The starting design was a nanobody against a Cdc37 Hsp90 binding domain-containing protein from Rotaria socialis.

Target: MVGMIVLRVVQQNQLNLEKYGKCLDFDKSQQILEENIVLVCQEAYDYLVRWSINIAMDDDFVGMARVSNQALVIEFILKLIKNKKDGTIECTKAFFRRILTDGRYREDFRSEHHMLEQHINKRAQQQNGTVEAEDEKD

Starting binder: QVQLQESGGGLVQPGGSLRLSCAASGSIRRSLFVGWYRQAPGKQREPVAISDSLGDTFYAEPVKGRFTISRDNAQNKVYLQMNSLKPEDTAVYYCWLQNGRTLTQSWGQGTQVTVSS

Predicted starting complex, target first:
């Protein structure tokens, strides 16, 4: 769900959020988030998921996978923040250390990403059905 | 890049109503966001009413209950119905759109709304 607060945060950080969402590897992803820690928030996650849905609406499933992966990274860091007393930067570092060194953690991440992709594809199909119906009734 | 053109601004007395229209040169149905910003003299441009690609609408707190955003995807138009207008609503109103795939933003040229006795 997107509110006015989400739009303000996104608009102030859109170039970095776009760069982050298109990033292809964990090392660069870590650098962007550490340099722009404001992006580690629910609002950025919600924006990236919504962006992924729109990409999937155009049948660009590779692009959707890329952006949704980056959304899930933020979600995993937010879970660490919720479950630990550490601050955002420390949890960000902890996520990237573990994803790079712990094979079971990577497998869990990939499994969660697959489920997120299925959800995004379902939402994109539902939205394309609604858009087509509106065009036909006109 | 989609081009946006606003219309419907003007001078109105407090308590009055205006309806702004925004014509888009291309499809708005797949836009991530489409909506209205405003800028009063000496102030920063601020969001007023936004419609997203999933059917949700969002309003700035000062306009809730008075303003209603709507869209016509077939004609590629966005509307802002402004009721119970106040002098504080005096501003240039801009139509705004963010592309859902590329994130490119498009802005209209603005239409002046003046609320004065």
């Amino acid at each position: 769900m997107v509110g006015m607060i989400v739009l303000r945060v996104v608009q102030q950080n859109q170039l970095n959020l776009e760069k982050y969402g298109k990033c292809l590897d964990f090392d660069k992803s870590q650098q962007i988030l550490e340099e722009n820690i404001v992006l580690v928030c629910q609002e950025a996650y919600d924006y990236l998921v919504r962006w992924s849905i729109n990409i999937a609406m155009d049948d660009d499933f590779v692009g959707m996978a890329r952006v949704s992966n980056q959304a899930l990274v933020i979600e995993f860091i937010l879970k660490l923040i919720k479950n630990k007393k550490d601050g955002t930067i420390e949890c960000t570092k902890a996520f990237f250390r573990r994803i790079l060194t712990d094979g079971r953690y990577r497998e869990d991440f990939r499994s969660e990403h697959h489920m997120l992709e299925q959800h995004i594809n379902k939402r994109a199909q539902q939205q394309n059905g609604t858009v087509e119906a509106e065009d036909e009734k006109d | 890049q989609v081009q946006l053109q606003e219309s419907g601004g003007g001078l109105v007395q407090p308590g009055g109503s205006l309806r702004l229209s925004c014509a888009a040169s291309g499809s708005i149905r797949r836009s991530l966001f489409v909506g209205w910003y405003r800028q009063a003299p000496g102030k920063q441009r601020e969001p007023v009413a936004i419609s997203d690609s999933l059917g949700d609408t969002f309003y700035a707190e000062p306009v809730k209950g008075r303003f209603t955003i709507s869209r016509d995807n077939a004609q590629n138009k966005v509307y802002l119905q402004m009721n119970s207008l106040k002098p504080e609503d005096t501003a240039v109103y801009y139509c705004w759109l963010q592309n859902g795939r590329t994130l490119t933003q498009s802005w209209g040229q603005g239409t002046q709304v003046t609320v004065s006795s």

All structures and binding changes here were computed, not measured. Numbering runs sequentially along each chain, without an antibody scheme.

The binder sat on a mostly helical surface. Its L32 and F33 (CDR1) lay against target Y47 and R50, its F58 (CDR2) covered the target's N-terminus, and its L103 (CDR3) rested on target Y47 and W51. Several salt bridges joined the chains, including binder D52 to target R50.

## Step 1: S53→N

Binder S53 in CDR2 hydrogen-bonded to target N54 and, through its backbone, Q127. Under S53→N, predicted affinity held steady, and the start remained the running best. The longer amide added a bond to the target's R50 backbone, but binder L54 lost its packing, perhaps cancelling the benefit.

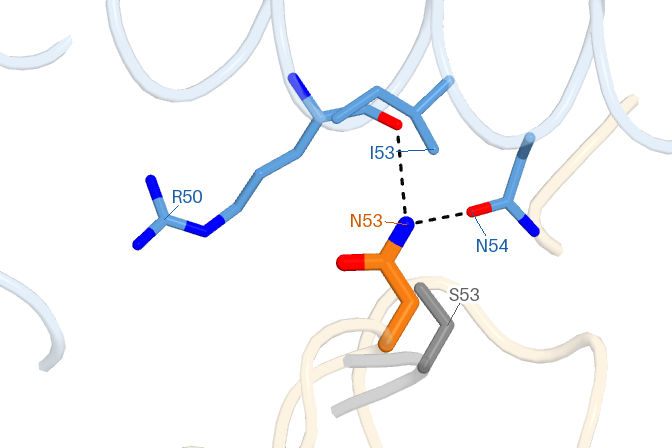
S53→N, with the old side chain gray, the new one orange, and target R50, I53 and N54 blue. Only one of the repeated predictions is pictured each time, with dashes for its possible hydrogen bonds; a bond that most other predictions lack is treated as absent in the text.

## Step 2: D56→T + T102→D + L103→I

Binder D56 and T102 only grazed target R50 and E18, respectively. L103 touched target E18, Y47 and W51, and its backbone bonded to Q14. For this variant, modelled binding strength shrank sharply. No reliable pose emerged; repulsion between the new aspartate and target E18 is one possible cause.

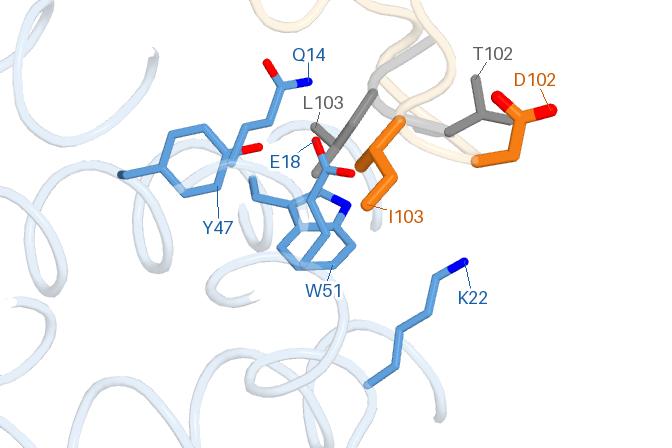
L103→I and T102→D near target Q14, E18, Y47 and W51.

## Step 3: F33→Y + G100→R + L103→R

Binder F33 lay against target V2, L7, Y47 and R50, G100 skimmed W51, N54 and I55, and L103 covered the Y47/W51 aromatic pair. The result was predicted to be a far looser binder than the running best. Its placement was uncertain, but more polar groups may have suited these largely hydrophobic patches poorly.

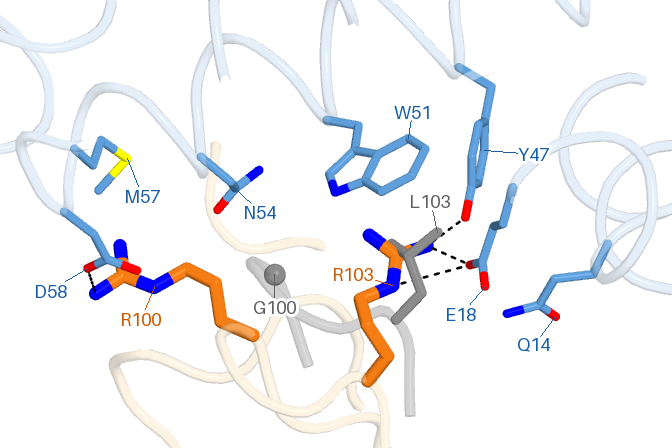
L103→R and G100→R near target E18, Y47, W51 and N54.

## Step 4: L103→V

This edit shortened the binder side chain lying on target E18, Y47 and W51. The model said L103→V left the interface about as strong, and it was not kept. Valine lost target Y47 and the Q14 bond but retained E18 and W51, which apparently sufficed here.

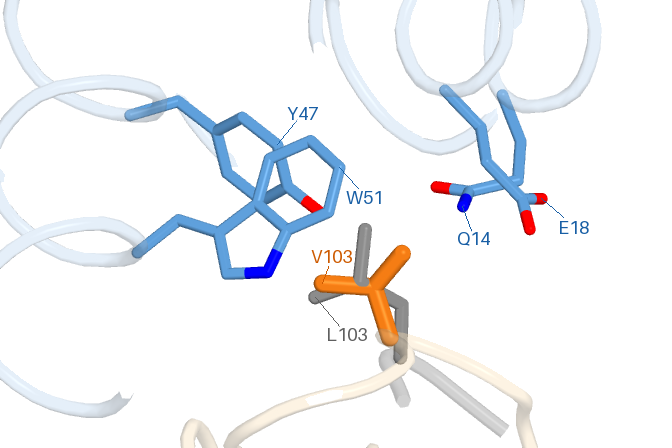
L103→V beside target Q14, E18, Y47 and W51.

## Step 5: R30→K + S53→N + R101→Y

Binder R30 formed a salt bridge with target D58 and bonded to M57 and N128. S53 bonded to target N54 and Q127, and R101 paired with D60. The variant's computed affinity was higher, and it became the running best.

K30 kept the bridge, N53 reached the target's R50 backbone, and Y101 spread over target I55, D58 and D60, hydrogen-bonding to the last. Since S53→N alone had been neutral, the gain probably required at least one of the other edits.

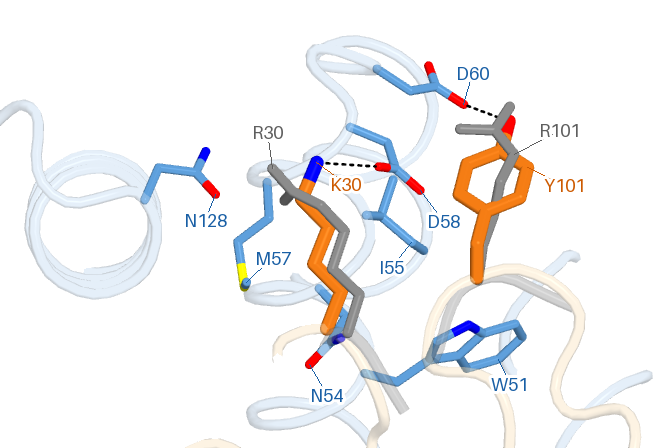
R101→Y and R30→K near target I55, M57, D58 and D60.

## Step 6: L54→G + G100→N + Y101→P

Binder L54 now touched target R50, I53, R123 and Q127. G100 skimmed the helix bearing target W51, to which Y101's backbone bonded. Under these edits, predicted affinity fell steeply, leaving no dependable pose. Glycine removes a packing side chain and proline constrains the backbone, so either could have contributed.

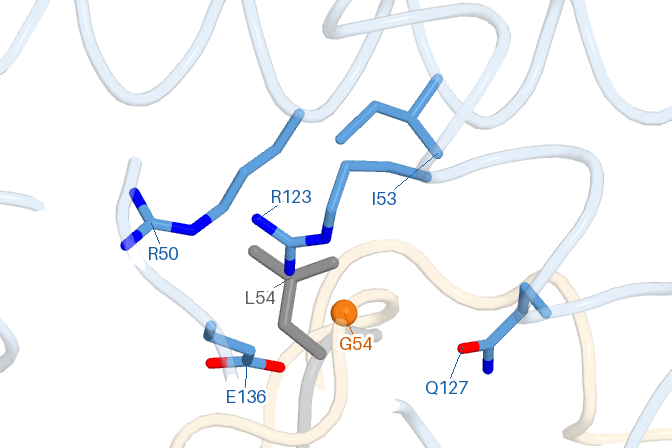
L54→G near target R50, I53, R123 and Q127.

## Step 7: R29→Q

Binder R29 in CDR1 hydrogen-bonded to target N128 and the Q127 backbone. For the R29→Q variant, modelled binding strength persisted, and the running best stood. Glutamine retained the Q127 bond, suggesting that positive charge was dispensable here.

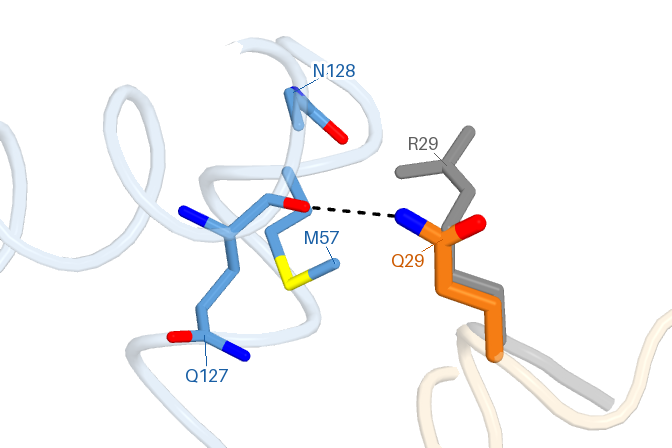
R29→Q beside target M57, Q127 and N128.

## Step 8: L54→S + Q98→I + L103→F

Binder L54 lay between target R50 and Q127, Q98 brushed Q14 and Y47, and L103 covered the aromatic pair. The variant came out as a much looser predicted binder than the running best. It could not be placed reliably, so lost packing at binder position 54 and crowding at 103 remain guesses.

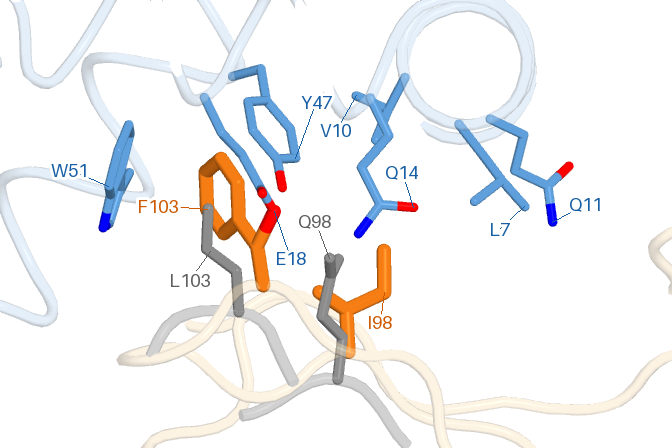
L103→F and Q98→I near target V10, Q14, Y47 and W51.

## Step 9: D56→H + F58→W + L103→H

Binder D56 now formed a salt bridge with target R50, F58 touched V2 and G3, and L103 met E18, Y47 and W51. The model said these edits greatly weakened the interface. No clear pose resulted; losing the bridge or putting a polar ring in place of leucine may have mattered.

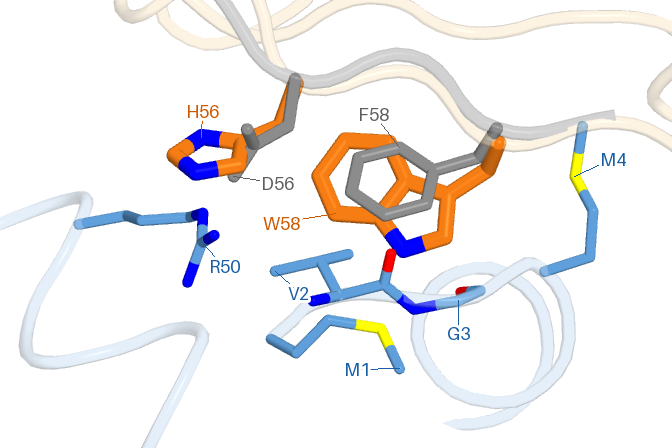
F58→W and D56→H, laid onto the earlier design's pose, near target V2, G3 and R50.

## Step 10: L103→V

Binder L103 still touched target E18, Y47 and W51 and bonded to Q14. Compared with the running best, the valine variant's computed affinity was far lower, and its pose was unresolved. The same edit had been neutral in step 4, so tolerance seemingly depended on the surrounding sequence, though the contacts did not show why.

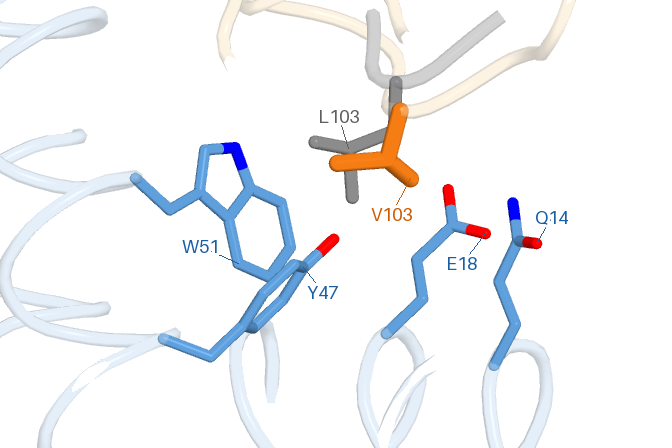
L103→V with target Q14, E18, Y47 and W51.

## Step 11: R29→Q + S31→T + F58→W

Binder R29 bonded to target Q127 and N128, S31 grazed N54, and F58 rested on V2 and G3. Under these edits, predicted affinity rose greatly, and all three were carried forward.

Q29 met target V131, T31 still only grazed N54, and W58 covered M1 and G3. Binder L32 gained target W51, while binder F33 traded target L7 for I5 and V6. This hydrophobic repacking may explain the gain, but no single edit can be credited.

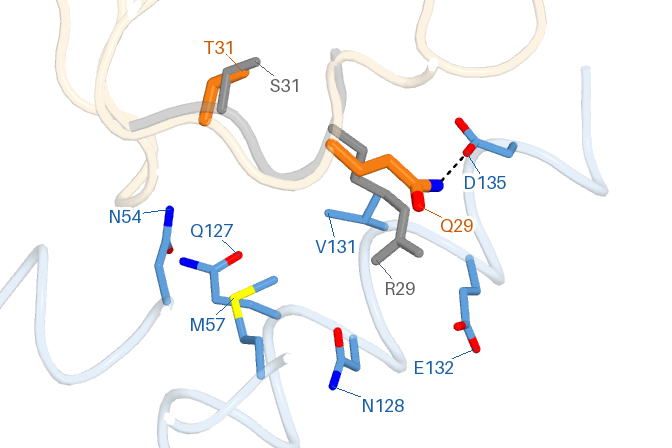
R29→Q and S31→T near target N54, Q127, N128 and V131.

## Step 12: N99→D

Binder N99 in CDR3 had no lasting contact with the target. For the N99→D variant, modelled binding strength grew, making it the running best. Aspartate made no stable contact either, so the contacts left this gain unexplained.

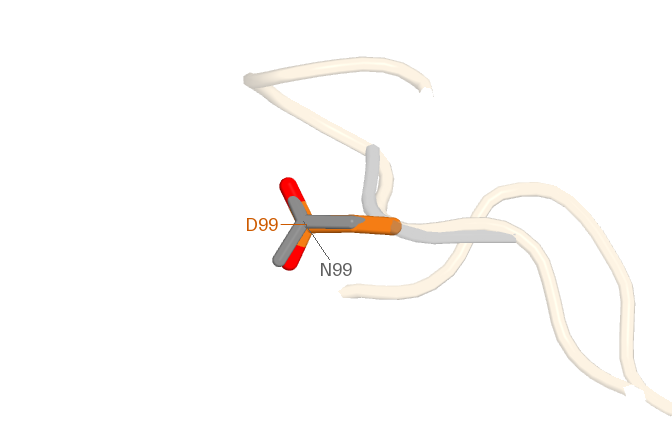
N99→D, with no target residue near enough to draw.

## Step 13: I50→Y

Binder I50 in CDR2 rested against target V6. With tyrosine there, the design was predicted to bind far more loosely than the running best. Y50 bonded to the target's G3 backbone and touched L7, but binder F33 lost target V2, V6 and V10. The bulky ring probably disturbed packing worth more than its new hydrogen bond.

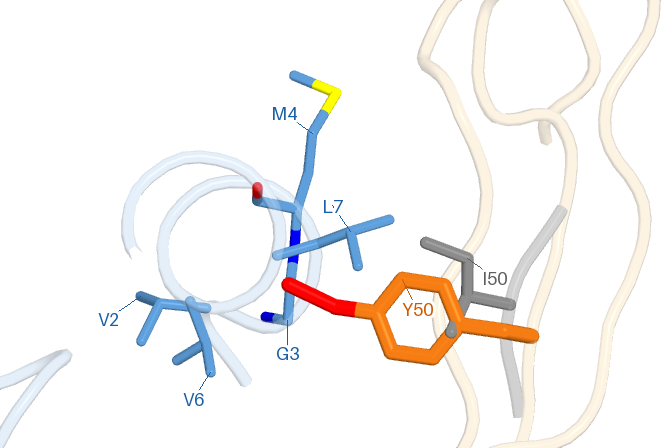
I50→Y beside target G3, V6 and L7.

## Step 14: K30→S + Y101→H + L103→A

Binder K30 paired with target D58, Y101 met W51, I55, D58 and D60, and L103 covered the aromatic pair. According to the model, these edits weakened the interface severely. H101 stayed engaged, but S30 lost the salt bridge and A103 lost target Y47 and Q14. The two shortened side chains are plausible causes, though neither was tested alone.

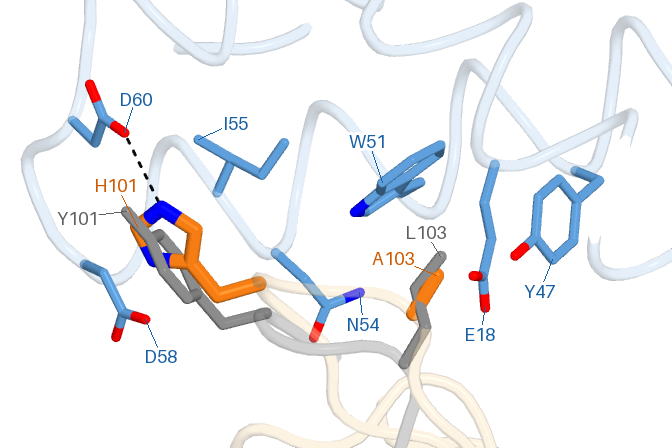
Y101→H and L103→A near target Y47, W51, D58 and D60.

## Step 15: L103→V

In the running best, binder L103 retained its contacts with target Q14, E18, Y47 and W51. The valine variant's expected affinity was about the same, and leucine stayed. Valine again gave up Q14 and Y47; new contacts elsewhere, including binder L54 with target Q127, may have compensated.

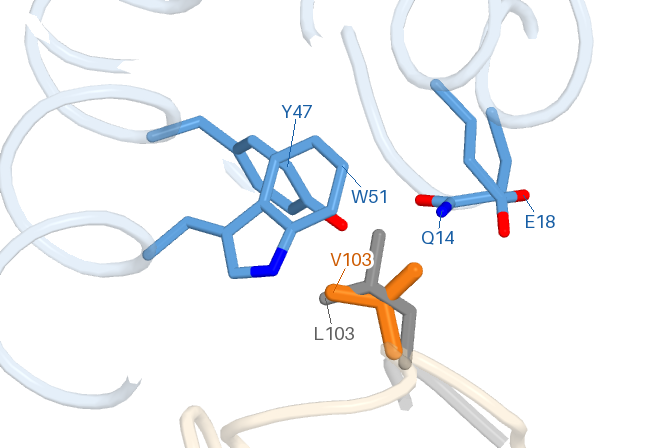
L103→V against target Q14, E18, Y47 and W51.

## Step 16: W58→M

Binder W58 lay over target V2 and G3. Under W58→M, predicted affinity went down. Methionine touched target G3 and M4, while binder F33 exchanged target V2, I5 and V6 for L7. This partly reversed the repacking of step 11, suggesting that the large ring supported that arrangement.

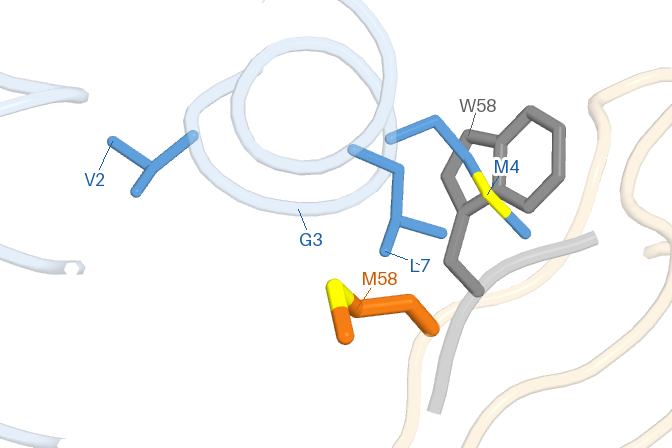
W58→M beside target V2, G3, M4 and L7.

## Step 17: L32→N + D52→S + N53→D

Binder L32 touched target Y47, R50 and W51, D52 paired with R50, and N53's backbone bonded to Q127. For this variant, computed binding strength shrank drastically, with no trustworthy pose. Giving up both a hydrophobic contact and a salt bridge around target R50 was a likely cause.

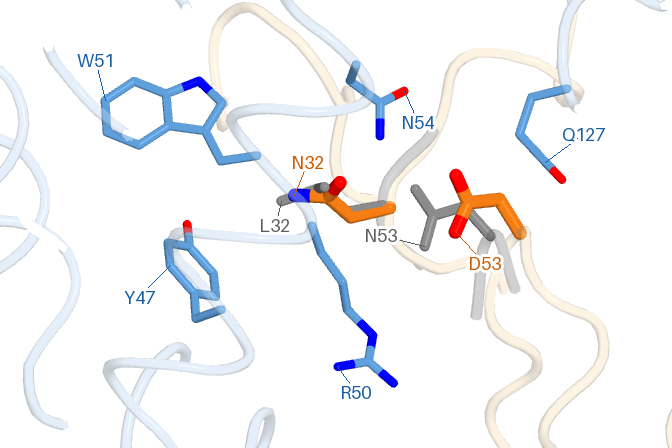
N53→D and L32→N, laid onto the earlier design's pose, near target Y47, R50, W51 and Q127.

## What the target wants

The overall best was the design from step 12, predicted to bind far better than the start. It carried R29→Q + R30→K + S31→T + S53→N + F58→W + N99→D + R101→Y.

Final binder: QVQLQESGGGLVQPGGSLRLSCAASGSIQKTLFVGWYRQAPGKQREPVAISDNLGDTWYAEPVKGRFTISRDNAQNKVYLQMNSLKPEDTAVYYCWLQDGYTLTQSWGQGTQVTVSS

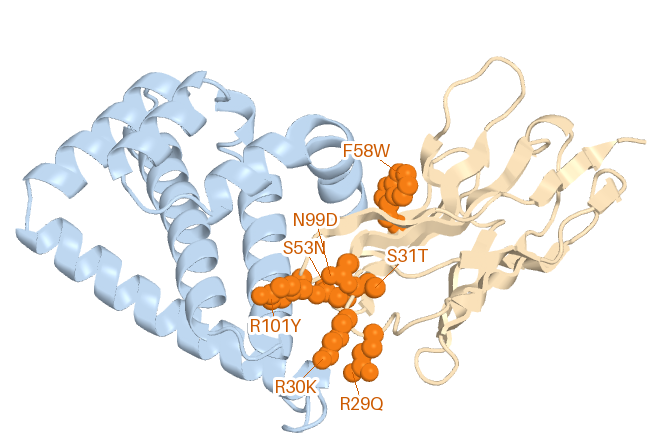
The final complex, with the target pale blue, the binder pale orange, and side chains that differ from the start as orange spheres.

The predictions favor a hydrophobic center: binder L32 on target Y47, R50 and W51, and binder F33 on target V2, I5, V6, V10 and Y47. Beside it, they prefer isoleucine to tyrosine at binder position 50, and tryptophan to methionine at 58. Leucine is the safest choice at 103, since valine was tolerated in two backgrounds but very costly in another.

Around that center, the favored design pairs binder K30 with target D58 and binder D52 with target R50. Its Y101 packs against target I55 and bonds to D60, and its Q98 bonds to target Q14 and Y47. Aspartate is preferred to asparagine at binder position 99, for reasons the contacts do not reveal.

The predictions argue against disturbing the packing of binder F33, even to gain a hydrogen bond. They also disfavor removing the K30 or D52 salt bridges, or making binder L32, L54 or L103 tiny or polar, although those warnings rest on combined edits.